Nanobody variants against the hydrogenase maturation peptidase HycI

The target is the hydrogenase maturation peptidase HycI from an unclassified Candidatus Omnitrophota bacterium.

Target sequence: MTIPMFKDILKGKVVIVGIGNKMRGDDGFGPALVGEIEGSVKAVCIDAGNSPENYTGKIANENPDTVLLVDAVHLDLKPGEYEILKSSEIEKSGFTTHDISPRMFIEYLKNRTGADIYMLGIQPENISLGARMSPSVKKTLSEISELIAEACSA

The site takes in parts of two glutamate-bearing helices, the loop leading from the first of them into a strand, and the C-terminal end of the chain shown. The binder is a nanobody (VHH) of 120 residues.

Starting binder sequence: DVQLVESGGGLVQAGGSLRLSCAASGFTVSSYGMWWGRQAPGKGREWVSGIFARGGSTAYASSVKGRFTISRDNAKNTLYLQMNNLKPEDTALYYCARFNGKGGGADAYWGQGTQVTVSS

Computed backbone of the complex, before any changes:
Amino acid sequence: MTIPMFKDILKGKVVIVGIGNKMRGDDGFGPALVGEIEGSVKAVCIDAGNSPENYTGKIANENPDTVLLVDAVHLDLKPGEYEILKSSEIEKSGFTTHDISPRMFIEYLKNRTGADIYMLGIQPENISLGARMSPSVKKTLSEISELIAEACSA
Amino acid sequence: DVQLVESGGGLVQAGGSLRLSCAASGFTVSSYGMWWGRQAPGKGREWVSGIFARGGSTAYASSVKGRFTISRDNAKNTLYLQMNNLKPEDTALYYCARFNGKGGGADAYWGQGTQVTVSS
């Protein structure tokens, strides 16, 4: 979770996909990150909302070298902490909340693009409808935005 | 036409300060993500600092964090870089940039740059 880590994985043509619901507090992390950095980094940024499977064609048409999926996931971590997993780790992890849908989505992208696929999963604090993003998750949003800008600069 | 014109570079002793300016025309600086880059002789381009399009939050490369401050003046349509505690390794051509499109991966508009030389 350091500057070398993002520089090490965000190589070539990068697509960043924000997954989640902006109306549900910290579950909006993915879309919020994409909204923050769009137009300010050398990466294609996609707000996929709750339906990332509807964007597989758009992602594939970019011919990416790297795809970063960004989602709020229960990781048994402190709120605002995060992990970055390569697609092979996601397939073996057994994350019950997202295992079936993310697996099929990831497998499609791997077969179609040949890209390296990573997930940035952040631990949420509050995902209630109408909640604001928690301070710890907001802090992480700012930190990750900065790291991505440095790694994905022109 | 989009144009970016940098100024404020020069020769300065280590530990000194400089303020760079980037005058923009053909667009509103507050509507776009903008950033400063630099290129030392014989080396590749390095991202230094940026202001994000939405929210206007700022970001810094680790090598300059705590020493450099990016800002913008919307009334003058100008981006700034305040550089304090300068070191010889900060010697470079400094340029400002704006991304050309909204789809990402697009080329940036670049200024011609302003030279900063830090003597030891």

All structures and outcomes here come from computation, and none from experiment. Residues are numbered sequentially along each chain, not by an antibody scheme. Each variant is made from, and compared with, the reference, meaning the best design so far.

In the starting model, binder Phe52 in CDR2 lies against both target helices, and binder Phe99 in CDR3 rests on the loop and the terminal Ala154. The nanobody framework meets the target from Glu146 to Ala154.

1. Phe99His scores far below the reference and is dropped. Binder Phe99 packs against target Ser40, Val41, Lys42 and Ala154, whereas the histidine variant cannot be placed reliably on the target. Imidazole is smaller and more polar than a phenyl ring, so it probably covers this patch less well.

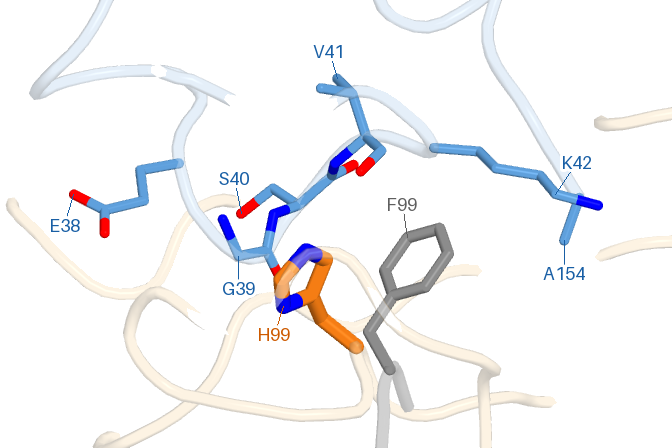
Phe99His laid onto the reference pose near target Ser40, Val41, Lys42 and Ala154, with the old side chain in gray, the new one in orange and target residues in blue. The close-ups each come from a single predicted structure, whose polar contacts are dashed; the discussion ignores those that don't recur across predictions.

2. Phe99Tyr is favored by the calculation and becomes the reference. Tyrosine keeps the packing against target Ser40, Val41, Lys42 and Ala154, extends it to Gly39, and hydrogen bonds to the Ala154 backbone. The likely advantage is that the six-membered ring stays while gaining a polar tip, which suits a surface with accessible backbone.

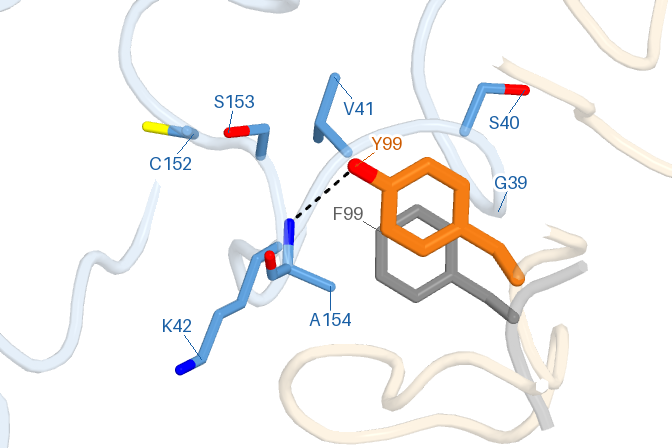
Phe99Tyr with target Gly39 to Lys42 and Cys152 to Ala154.

3. Ala53Lys, in CDR2, scores below the reference, so alanine stays. Both residues hydrogen bond to target Ser40 through their backbone, and lysine adds a salt bridge to target Glu38. The contacts do not explain the drop, although an exposed ion pair may not repay the cost of ordering and desolvating a long side chain.

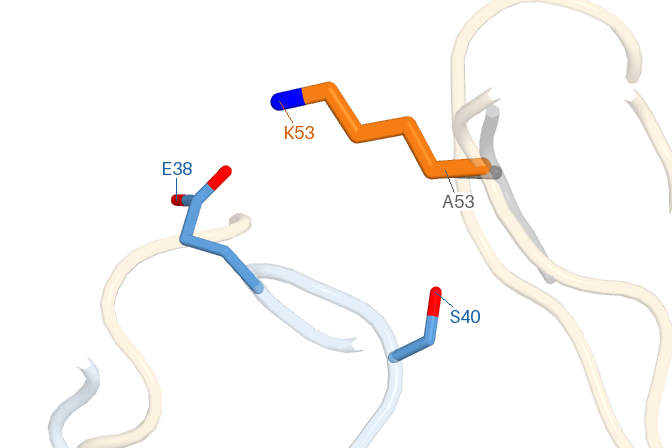
Ala53Lys with target Glu38 and Ser40.

4. Arg54Lys is strongly disfavored and is not kept. In this reference, Arg54 of CDR2 forms a salt bridge with target Glu38, and with lysine no dependable complex is predicted. Since the charge is unchanged, the reach or hydrogen-bonding geometry of arginine seems to matter in this version of the loop.

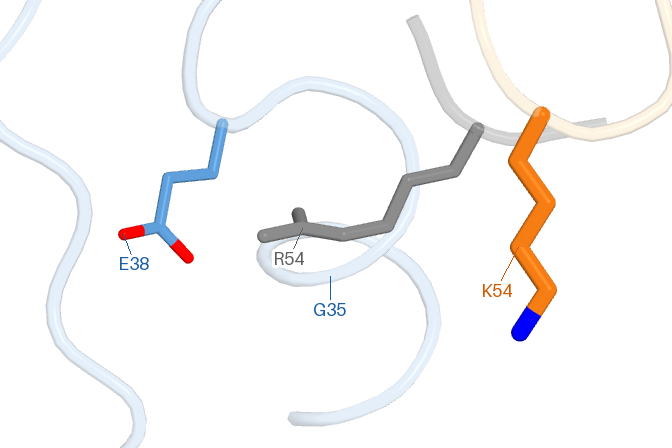
Arg54Lys laid onto the reference pose beside target Gly35 and Glu38.

5. Gly105Met, in CDR3, falls far below the reference and is set aside. The glycine only grazes target Ala43 and Val44, yet the methionine variant has no well-defined placement. There may be no room for a large side chain, or the loop may need a backbone conformation that glycine adopts more easily.

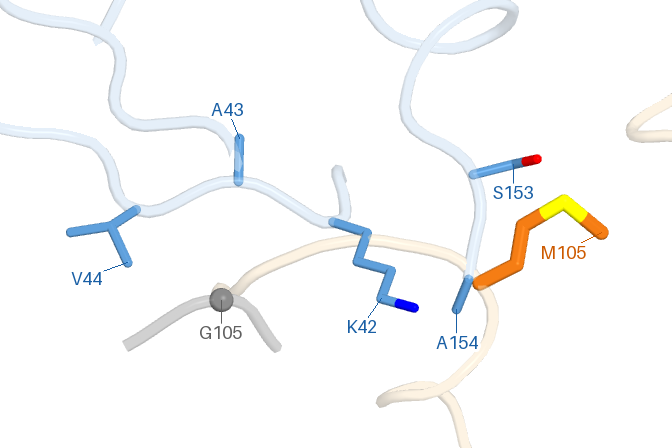
Gly105Met laid onto the reference pose near target Lys42, Ala43, Val44, Ser153 and Ala154.

6. Gly55Ser scores above the reference and is carried forward alongside Tyr99. Gly55 in CDR2 has no consistent target contact, while serine hydrogen bonds to target Glu36. Binder Ser57 gives up its own bond to that glutamate, and binder Phe52 now packs against it. Holding the carboxylate from position 55 plausibly seats CDR2 better against the helix.

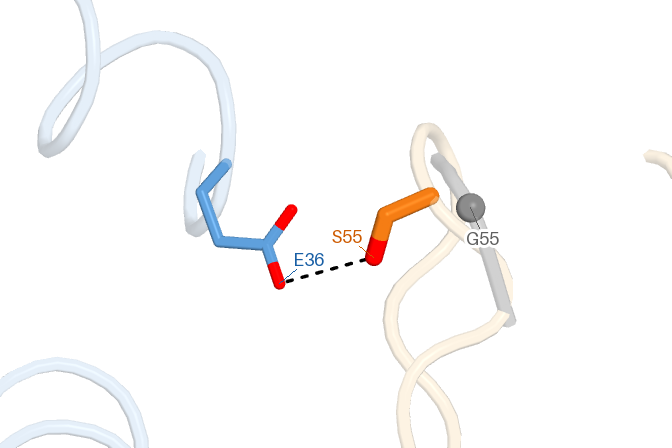
Gly55Ser with target Glu36.

7. Arg54Lys, now made with Ser55 present, scores about level with the reference, and arginine is retained. Here binder Arg54 has no salt bridge to target Glu38 and only brushes Gly35 and Glu36, while lysine brushes Gly35 alone. The contrast with variant 4 suggests that CDR2 depends less on the arginine once Ser55 is in place.

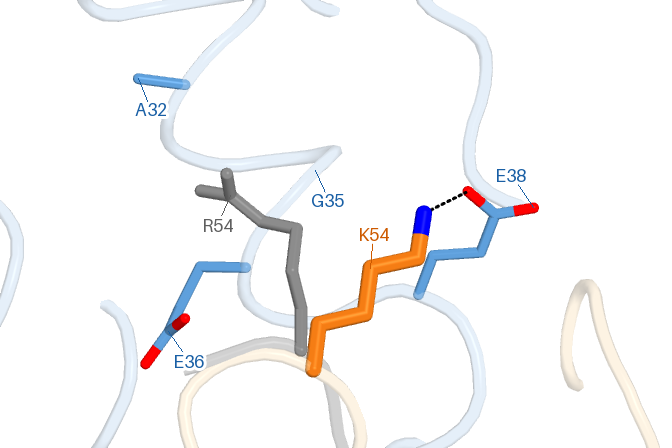
Arg54Lys with target Ala32, Gly35, Glu36 and Glu38.

8. Gly101Ala is neither favored nor disfavored, and the reference stands. Either residue at this CDR3 position makes only marginal contact with target Gly39. The added methyl group appears to be tolerated without finding anything to pack against.

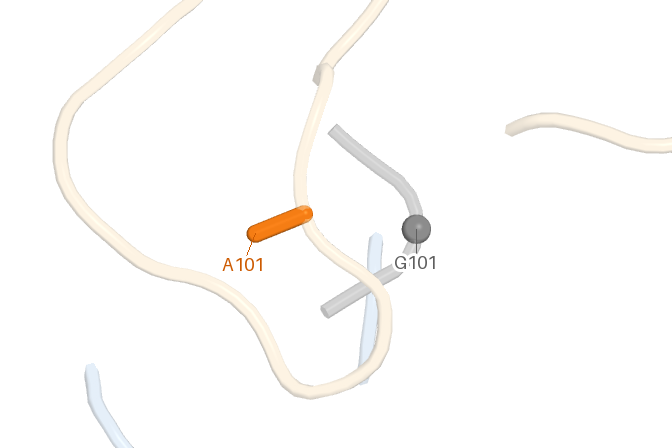
Gly101Ala with the reference binder laid onto the variant's pose and no target residue near enough to draw.

9. Ser55Ala scores below the reference, so serine stays. Removing the hydroxyl removes the hydrogen bond to target Glu36 and leaves only a glancing contact. Binder Ser57 takes up the glutamate again, as it does with glycine at 55, which supports the inference that position 55 is the better place for this bond.

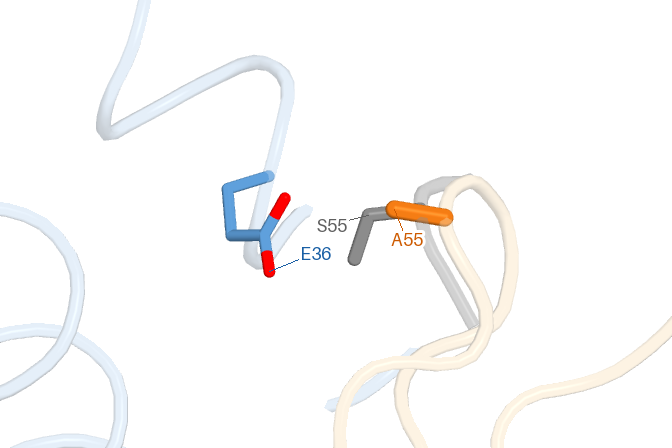
Ser55Ala with target Glu36.

10. Gly104Val, in CDR3, makes no clear difference and is not adopted. The glycine forms a main-chain hydrogen bond with the backbone of target Ala43. Valine loses it and just reaches target Val44, while binder Lys102 gains packing against target Glu38. The loss and the gain may roughly cancel.

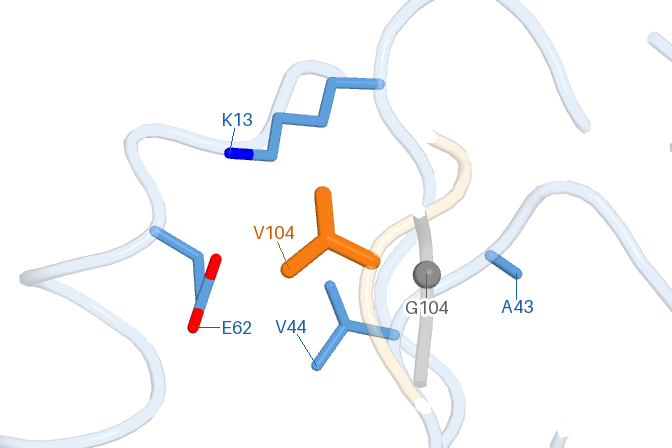
Gly104Val with target Lys13, Ala43, Val44 and Glu62.

11. Phe52Trp is heavily disfavored by the calculation and is dropped. Binder Phe52 sits among target Glu36, Ile37, Ser40, Ser145 and Ala149, spanning the two helices. With tryptophan the model gives no trustworthy complex, probably because the larger indole does not fit the space between them.

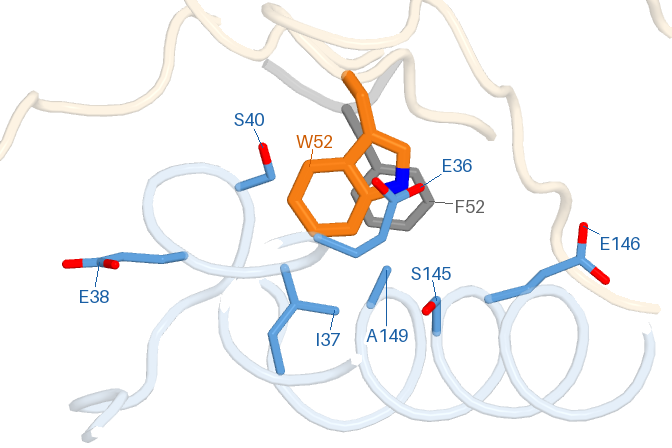
Phe52Trp laid onto the reference pose among target residues including Glu36, Ile37, Ser40, Ser145 and Ala149.

12. Ala53Lys, this time with Ser55 present, scores above the reference and replaces it. The backbone hydrogen bond to target Ser40 persists, and the salt bridge to target Glu38 seen in variant 3 is absent, so no new contact accounts for the gain. A positive charge near this acidic stretch might help at a distance, but any such benefit depends on context: Gly55Ser is the only difference between the background that disfavors lysine and the one that favors it.

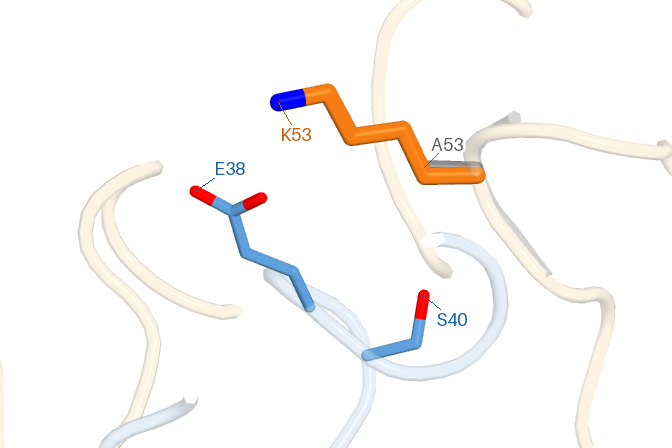
Ala53Lys beside target Glu38 and Ser40.

13. Gly104Val, repeated with Lys53 present, scores on a par with the reference, and glycine stays. The glycine now only skims target Val41, Ala43 and Val44, and valine is similarly loose against Val44 and Glu62. This position seems to carry little of the interface.

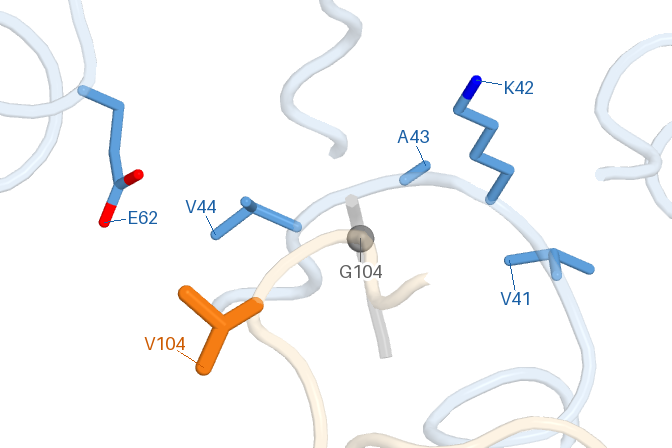
Gly104Val with target Val41 to Val44 and Glu62.

14. Ser55His is disfavored and is not kept. Like serine, histidine hydrogen bonds to target Glu36, and binder Ser57 regains its bond there too. However, binder Phe52 loses its packing against target Ile37. The bulkier ring may shift CDR2, trading a useful nonpolar contact for a less valuable polar one.

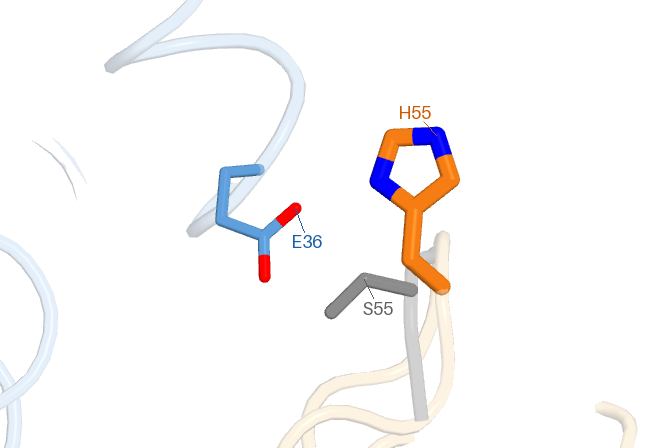
Ser55His with target Glu36.

15. Ser55Gln comes in below the reference, which keeps serine. Glutamine can donate hydrogen bonds, but here it makes only slight contact with target Glu36, and the bond passes back to binder Ser57. Taken with glycine, alanine and histidine, this suggests that position 55 needs a donor on a short side chain.

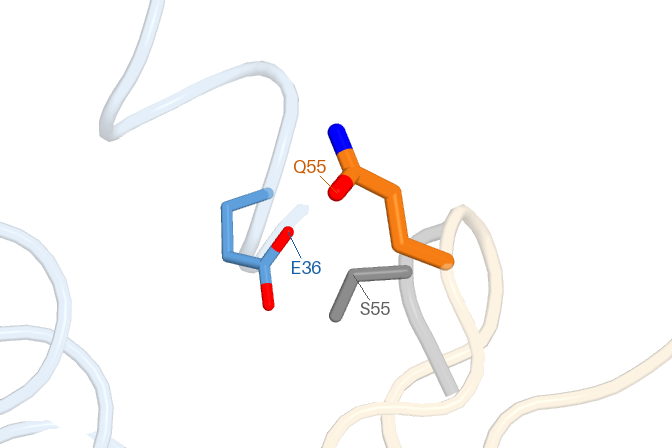
Ser55Gln with target Glu36.

16. Ser57Tyr scores far below the reference and is discarded. Both residues at this CDR2 position lie at the edge of contact with target Glu36, so the local contacts do not explain the size of the drop. Elsewhere, binder Trp35 in CDR1 loses its packing against target Ala154, a hint that the large ring may alter how the nanobody sits.

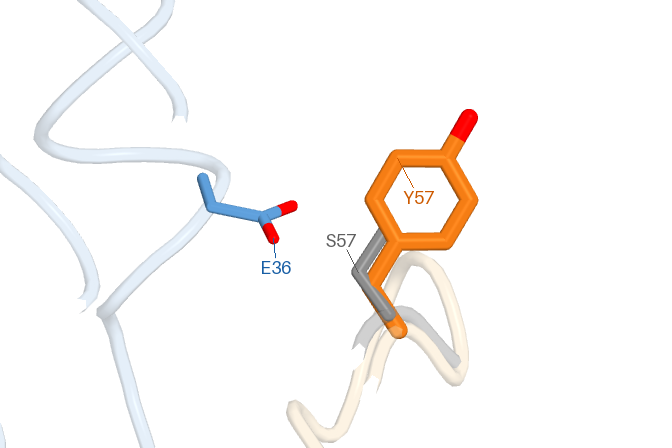
Ser57Tyr with target Glu36.

17. Phe52Leu is strongly disfavored, and phenylalanine remains. The reference ring packs against target Glu36, Ile37, Ser40, Ser145 and Ala149, whereas the leucine variant cannot be positioned with confidence. Leucine is hydrophobic but smaller and branched. Together with the tryptophan result, this points to a need for the size and flat shape of a phenyl ring.

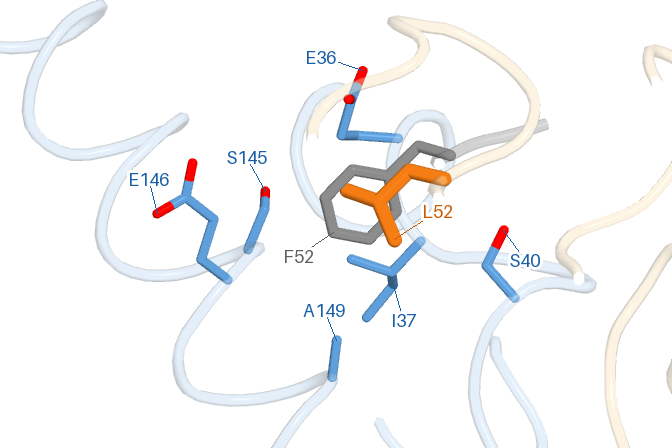
Phe52Leu laid onto the reference pose among target Glu36, Ile37, Ser40, Ser145, Glu146 and Ala149.

18. Tyr99Phe, a return to the starting residue, scores below the reference, so tyrosine is kept. Binder Tyr99 now packs only against target Ser40 and Val41, while phenylalanine also reaches Gly39 and Lys42. The preference agrees with variant 2, but the hydrogen bond to target Ala154 is absent from this reference. The hydroxyl is thus favored in both backgrounds, for a reason these contacts do not settle.

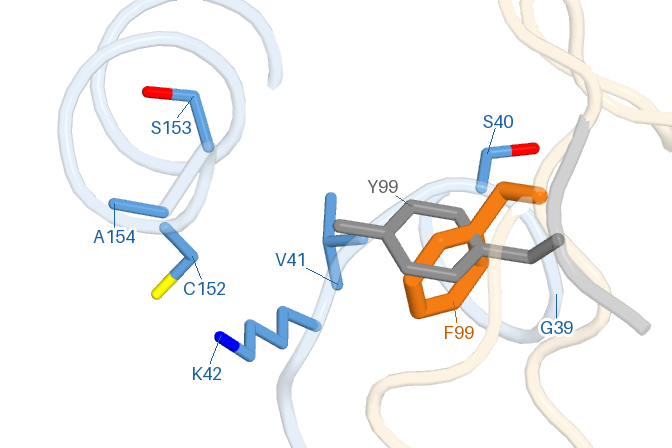
Tyr99Phe with target Gly39 to Lys42 and Cys152 to Ala154.

The best design overall is variant 12, which carries Ala53Lys, Gly55Ser and Phe99Tyr. It scores far above the starting design, and its interface is predicted with confidence.

Final binder sequence: DVQLVESGGGLVQAGGSLRLSCAASGFTVSSYGMWWGRQAPGKGREWVSGIFKRSGSTAYASSVKGRFTISRDNAKNTLYLQMNNLKPEDTALYYCARYNGKGGGADAYWGQGTQVTVSS

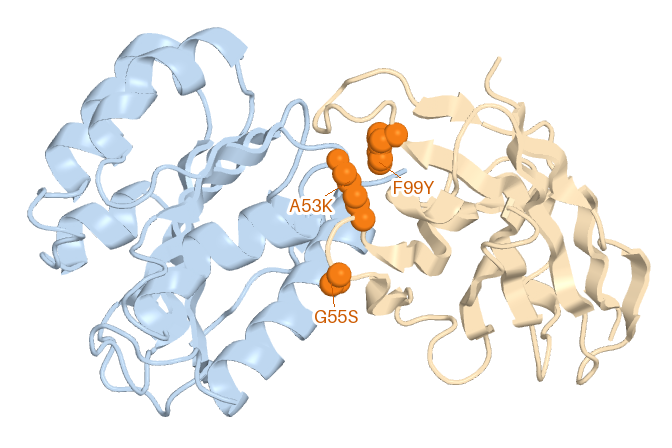
The whole final complex, with the target in pale blue, the binder in pale orange, and the side chains from Ala53Lys, Gly55Ser and Phe99Tyr as orange spheres.

Against this target, the predictions favor a binder built around specific aromatic residues. Position 52 calls for phenylalanine, lying between the helices against target Ile37 and Ala149. Position 99 does best with tyrosine over target Ser40 and Val41, with phenylalanine second. In CDR2 the calculation favors serine at 55, a short hydrogen-bond donor for target Glu36. With that serine present, lysine is preferred to alanine at 53, where the backbone bonds to target Ser40. Binder Arg54, which meets target Gly35 in the final model, can then also be lysine.

The rest of the modelled interface comes from residues that are not varied here. Binder Trp35 rests on target Ala154, binder Trp47 on target Ala149, Glu150 and Ser153, and binder Ala61 on target Glu150. Target Glu146 is held by packing from binder Ala59, a backbone hydrogen bond from Tyr60 and a salt bridge from Lys65.

The predictions argue most strongly against tryptophan or leucine at binder position 52, tyrosine at 57, histidine at 99 and methionine at 105. They also disfavor alanine, histidine or glutamine at 55, and lysine at 53 or 54 while 55 is glycine. Alanine at 101 and valine at 104 bring no computed gain. An added salt bridge or hydrogen bond does not by itself make a variant score higher, and a mutation in CDR2 is worth reassessing whenever a neighbor changes.